# A nanobody against a phenylalanine on a response regulator

A phenylalanine sits on a helix of a response regulator from Cytophagales, offering its ring to a binder. Nearby are small hydrophobic side chains and loops that mix proline with polar residues. This surface was the target for a 122-residue nanobody. All structures and binding outcomes described here were computed, and none was measured.

Target sequence: MKSLYHVLIAEDDPFIRKVLRQTLKDDFDVVTKENGIEAVSWLEEGNPVDIILSDIQMPHLDGKGLIRTLRASPLFHKMPIIILSTYSDSATRIDFLKLGADDYVVKPFNPIEVKAKIMAVLRRAEANNPGSAS

Starting nanobody: QVQLQESGGGLVQAGGSLRLSCAASGRTDSTAMDGWFRQAPGKEREFVAAVFLRDGSTYNADSVKGRFTISRDNAKNTVSLQMNSLKPEDTAVYYCAALVLDYSRGTTKTYWGQGTQVTVSS

Backbone model:
Amino acid sequence: MKSLYHVLIAEDDPFIRKVLRQTLKDDFDVVTKENGIEAVSWLEEGNPVDIILSDIQMPHLDGKGLIRTLRASPLFHKMPIIILSTYSDSATRIDFLKLGADDYVVKPFNPIEVKAKIMAVLRRAEANNPGSAS
Amino acid sequence: QVQLQESGGGLVQAGGSLRLSCAASGRTDSTAMDGWFRQAPGKEREFVAAVFLRDGSTYNADSVKGRFTISRDNAKNTVSLQMNSLKPEDTAVYYCAALVLDYSRGTTKTYWGQGTQVTVSS
């Protein structure tokens, strides 16, 4: 029997982390990290992750750095990632999508909208890789 | 800059009710959500409830689901926490919080009130 999808959240704001965790934990196995370095370390330790939600601005490894790291990795280059951002301008959104983000969500967001976007990205990932068992 | 002032704390018997209120000043259109957190002695501050200002949707921690209701009065610029069926475990300092987005810097900041004590006796 397949367990819940594993969602890794990289977000340094404690209010956002706790609201997202509370909202998502009934539908997903949620792990939160305060920055991109801790998120990468979690992945490199062999922990299961099906999708990442990441803030743009984080200490040490920001959202662009995180995407580049994932896309360069032979293990994680297909990892789905959604960017959560206060920047609403089209140029910034396009930059992140071109860099390889699977979606870009402008703050403020309703966590229910985030849940729906997670499922949409996961559906696309399964369609492109139909051998994956949930 | 957002300033938050809690009121309504006090001593109440188990099974009773209490309504906390939080008055905000300096609030801008950049405020994304309001919330309540609490901290018992020797414990970390924990999430209690939040309301998103954009659409009014609310979220509660599991420990208070069905007992606490967060609500917002836009006209008075206040957020309230109705606490019913109180238990001794709800004893804590309750903090009002506001999450503000800084669109120009791409950051967020959480503002906190000074807290109000809630004590639930058995």

Numbering runs sequentially along each chain rather than following an antibody scheme. In the starting model, the nanobody surrounded that phenylalanine, target F15, with M33, F37, A50, A97, L99 and T110. Its CDR2 lay along target P108 to P111, while CDR3 reached target D13, T86 and Y87. At each step, a script made a few swaps in the running best, which was replaced only when a variant ranked higher.

## The pocket around target F15 and its flanking loops

Step 1 made the swaps A50->V/A97->M and ranked far lower. Both alanines, in CDR2 and CDR3 respectively, had rested against target F15. The variant yielded no reliable model of the complex, so its contacts are unknown, but larger side chains may have left too little room for the ring.

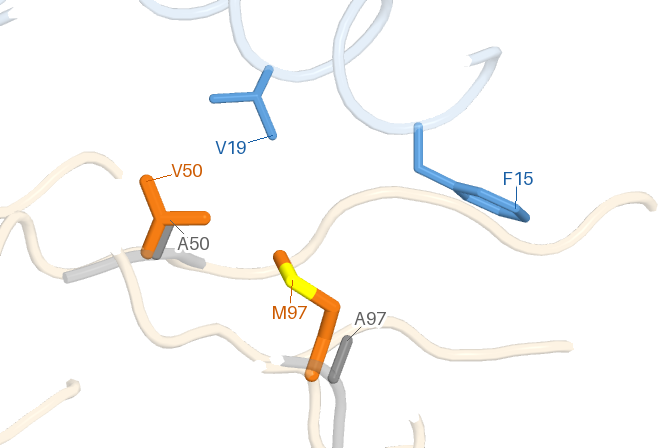
A50->V/A97->M near target F15 and V19, with old side chains in gray, new ones in orange and target residues in blue. Dashes in these pictures mark polar contacts in a single prediction; the description keeps to bonds found in a majority of the models.

Step 2, G35->Y/Y103->F, was also strongly disfavored by the calculation. G35 in CDR1 had grazed target F15, and Y103 in CDR3 had leaned on target T86. Again the nanobody could not be placed with confidence. Replacing glycine with a ring is much more drastic than removing a hydroxyl, though neither swap was tested alone.

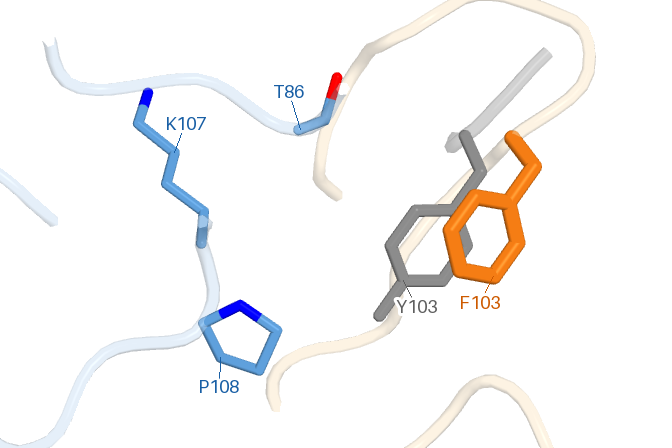
Y103->F with target T86, K107 and P108.

With R54->N/A97->S, step 3 ranked lower. R54 in CDR2 had lain against target P108 and hydrogen-bonded to its backbone. Asparagine has less reach, and serine brought a polar group to a position beside target F15. Either could have hurt, but there was no dependable structure to check.

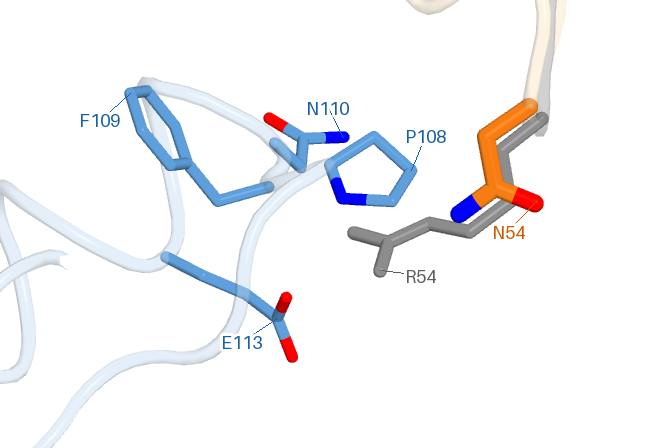
R54->N with target P108, F109, N110 and E113.

The calculation disfavored step 4, M33->I/L101->A. In CDR1, methionine had touched target F15 and V19, whereas isoleucine reached only F15. In CDR3, L101 had covered target T86, K107 and P108, while alanine merely brushed T86. Binder F47 also lost target V19, A50 lost target F15, and T108 lost its hydrogen bond to target D13. The shorter side chains seem to have loosened the fit.

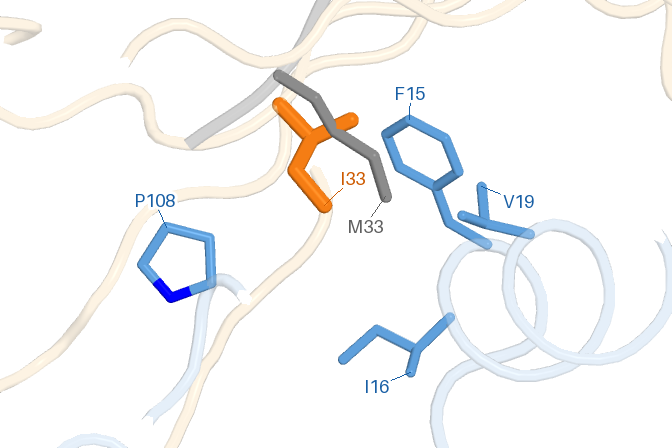
M33->I with target F15, I16, V19 and P108.

Step 5 tried M33->V/T107->V and ranked lower as well. V33 kept target F15 but fell short of V19, and binder A50 again slipped off the ring. CDR3 position 107 touched target Q57 before and after. The parallel with isoleucine suggests that side chains branching close to the backbone fit position 33 poorly.

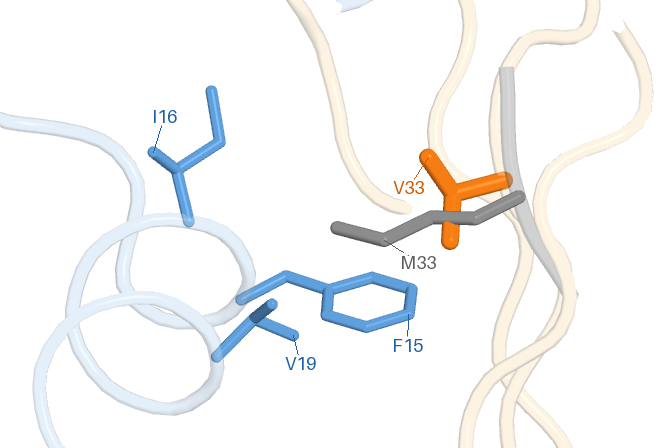
M33->V with target F15, I16 and V19.

## CDR2 and CDR3 along the target's loops and helices

F52->M/Y103->W, step 6, ranked about level with the running best, which remained the starting design. In CDR2, F52 had contacted target F109 and P111, and methionine shifted to P108 and F109. W103 stayed on target T86, and binder T108 picked up target I16. The swaps apparently rearranged the packing without improving it.

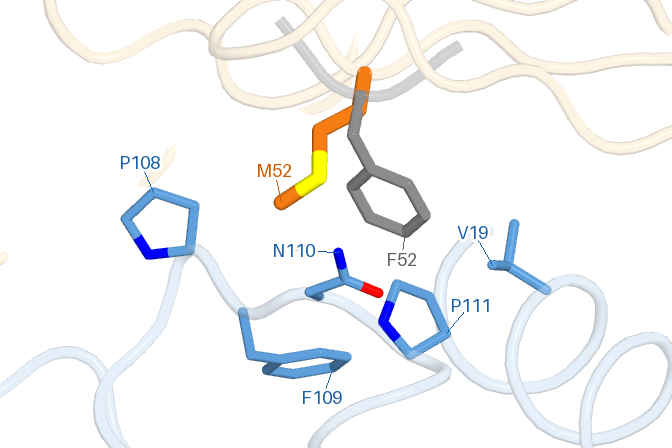
F52->M with target V19 and P108 to P111.

Step 7 combined Y59->L/R105->W/T110->M and ranked much lower. Y59 in CDR2 had lain on target T23 and P111 while hydrogen-bonding to target N110. In CDR3, the R105 backbone had bonded to target Y87, and T110 had bonded to target D13 and touched F15. With no trustworthy complex and several polar side chains replaced together, the cause is unresolved.

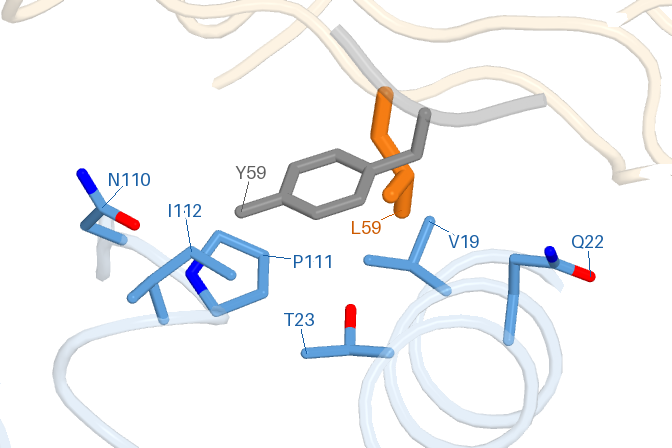
Y59->L with target V19, Q22, T23 and N110 to I112.

Step 8, A97->P/L99->V, was disfavored. Both CDR3 positions stayed on target F15, but valine no longer reached target I16 as leucine had. Binder T108 gained a contact with that residue, evidently without making up the difference. Proline may also have strained the base of the loop.

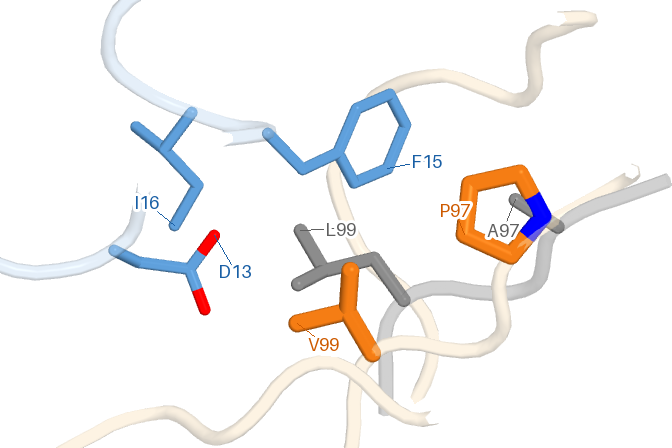
A97->P/L99->V with target D13, F15 and I16.

Step 9 introduced T31->N/Y59->F and ranked higher, becoming the running best. Without its hydroxyl, the ring at 59 gave up the hydrogen bond to target N110, kept P111 and traded T23 for I112. A plain hydrophobic ring plausibly suits that proline and isoleucine. CDR1 position 31 had no lasting contact either way, although an indirect contribution is possible. Elsewhere, binder T108 gained target I16, and the R105 backbone let go of target Y87.

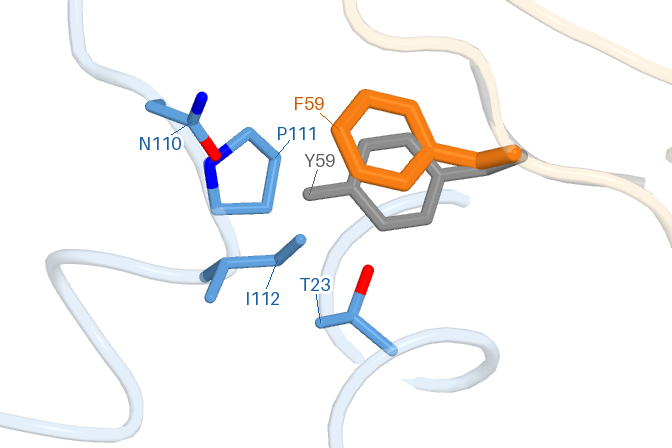
Y59->F with target T23, N110, P111 and I112.

## CDR1 and the edge around target N110

M33->L/V100->S ranked lower in step 10. M33 by now spanned target F15, V19 and P111, but leucine held only F15. CDR3 position 100 made no stable contact in either form. The binder's R105 backbone regained target Y87, yet the reduced packing at 33 may have mattered more.

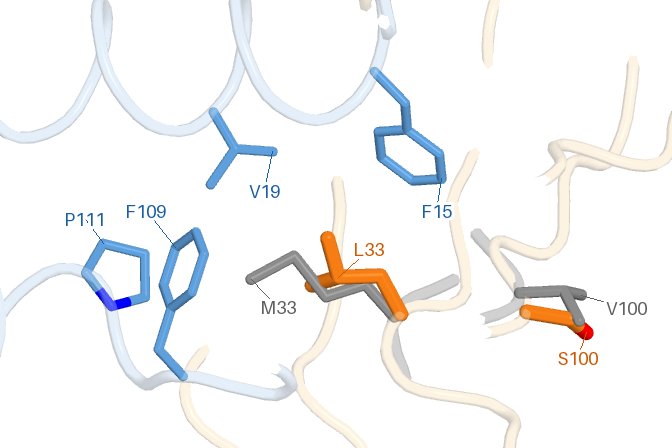
M33->L/V100->S with target F15, V19, F109 and P111.

The calculation favored step 11, A32->S/M33->L/S57->D, and all three swaps were carried forward. This time L33 reached target F15, V19 and P111, so leucine's fit appears to depend on its surroundings. D57 in CDR2 kept serine's hydrogen bond to target N110 and added packing on I112. S32 only skimmed target P108, where alanine had sat more snugly. In CDR3, L101 left target K107 and P108, while binder T108 gained P108 and lost its bond to target D13. No single swap can be credited.

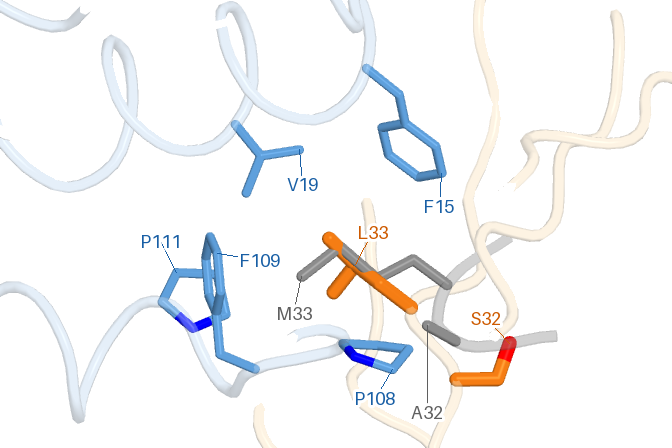
A32->S/M33->L with target F15, V19, P108, F109 and P111.

Step 12, D55->S/R105->G, ranked higher and became the running best. S55 in CDR2 preserved the hydrogen bond to target N110 while removing a negative charge near the new D57, which may have eased repulsion. Position 105 had no persistent contact before or after, but glycine may have let CDR3 resettle. Binder N31 and L99 gained target P108, and binder T108 bonded to the backbone of target K107. In exchange, binder A50, F52 and L101 lost target F15, P108 and T86, respectively.

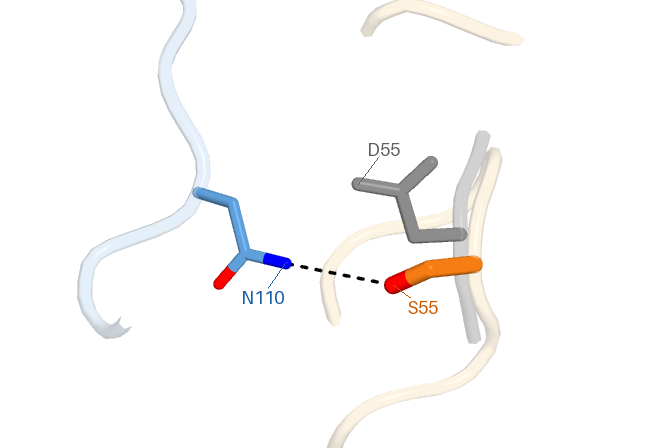
D55->S with target N110.

## Around target P108 and D13

In step 13, F52->Y/V100->S was favored, and both swaps were kept. Tyrosine lay against target F109 and N110 just as phenylalanine had, and serine brushed target P108 as valine had. The contacts do not explain the gain. Since V100->S had also appeared in a lower-ranking variant, its own effect is uncertain.

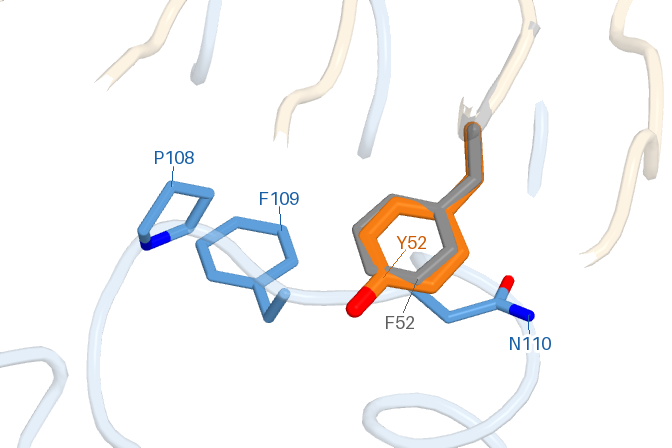
F52->Y with target P108, F109 and N110.

Step 14 made L99->Q/S100->V and ranked lower. Glutamine kept target F15 and I16, exchanged P108 for K107 and added a hydrogen bond to D13. However, binder A97 came off target F15, while position 100 still only grazed P108. The new bond may not have paid for placing a polar amide in a hydrophobic patch, though the return to valine could also have counted.

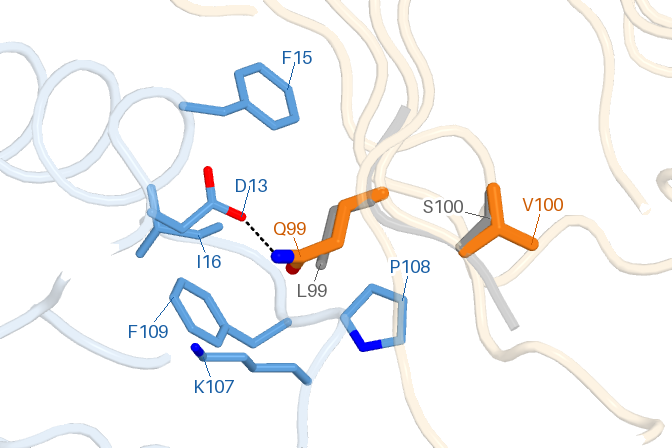
L99->Q/S100->V with target D13, F15, I16 and K107 to F109.

S32->A/Y52->F, step 15, was strongly disfavored. These reversions left position 32 lightly touching target P108 and position 52 on target F109 and N110. The drop suggests that at least one of the two hydroxyls mattered, but the unchanged contacts cannot say why.

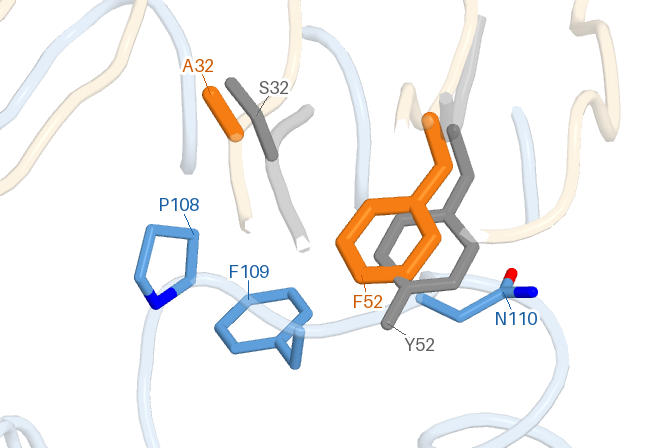
S32->A/Y52->F with target P108, F109 and N110.

Step 16 tried D57->Y/S100->A and ranked far lower. Tyrosine retained target I112 but lost the hydrogen bond to N110. Binder S55 lost its bond to that asparagine too, and framework D62 lost its bond to target Q22. A100 skimmed target P108 as before. A bulky ring at 57 probably disturbed an edge better served by short polar side chains.

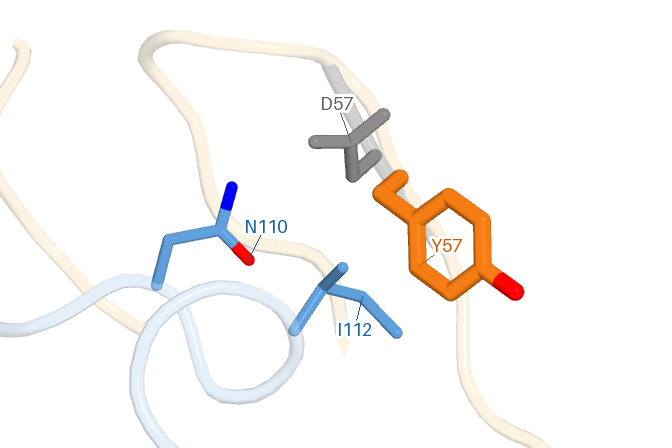
D57->Y with target N110 and I112.

The calculation disfavored step 17, D34->E/T110->V. CDR1 position 34 remained only marginally in touch with target F15. Binder V110 packed against target D13, F15 and I16, but lacked threonine's hydrogen bond to D13. Valine is close to threonine in shape, so leaving that carboxylate without its hydroxyl partner is a plausible cost.

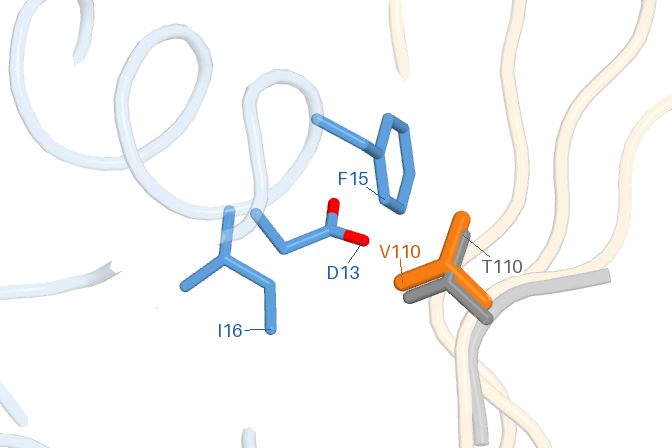
T110->V with target D13, F15 and I16.

Step 18, S32->L/S100->G, ranked much lower. Both serines had sat at the fringe of target P108, and the variant gave no convincing bound structure. Leucine may have crowded CDR1, or glycine may have made CDR3 too flexible.

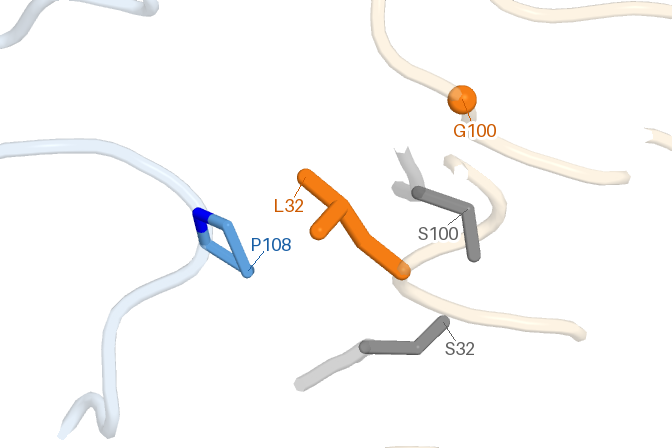
S32->L/S100->G with target P108.

## The whole interface

The best design overall came from step 13. It ranked far higher than the start, with a confidently predicted interface, and carried T31->N/A32->S/M33->L/F52->Y/D55->S/S57->D/Y59->F/V100->S/R105->G.

Final nanobody: QVQLQESGGGLVQAGGSLRLSCAASGRTDSNSLDGWFRQAPGKEREFVAAVYLRSGDTFNADSVKGRFTISRDNAKNTVSLQMNSLKPEDTAVYYCAALSLDYSGGTTKTYWGQGTQVTVSS

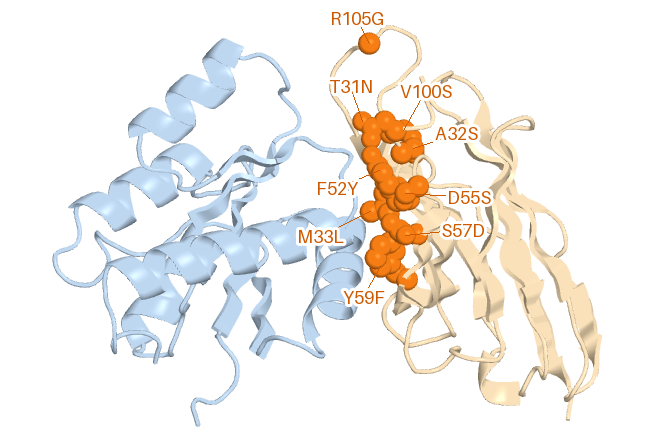
The final complex, with the target in pale blue, the nanobody in pale orange and side chains that differ from the start as orange spheres.

The predictions favor a close hydrophobic fit around target F15. Binder A50 and A97 stayed small, L99 extended to target I16 and P108, and L33 bridged to target V19 and P111. Framework F37 and F47 covered the helix, while N60 and D62 bonded to target Q22 and D62 formed a salt bridge with target K25. These framework positions were never varied.

Along target F109 to I112, the calculation favors rings at binder 52 and 59, here tyrosine and phenylalanine, and short polar residues at 55 and 57 to bond with target N110. In CDR3, it favors threonine at 110 for target D13, with binder T108 bonding to the target K107 backbone. The serines at binder 32 and 100 look worth keeping despite their slight contacts.

Because swaps came in groups, the cautions are inferences too. The predictions argue against bulk at binder 32, 35, 50, 57 and 97, isoleucine or valine at 33, a shorter or polar residue at 99, and loss of the hydroxyl at 110.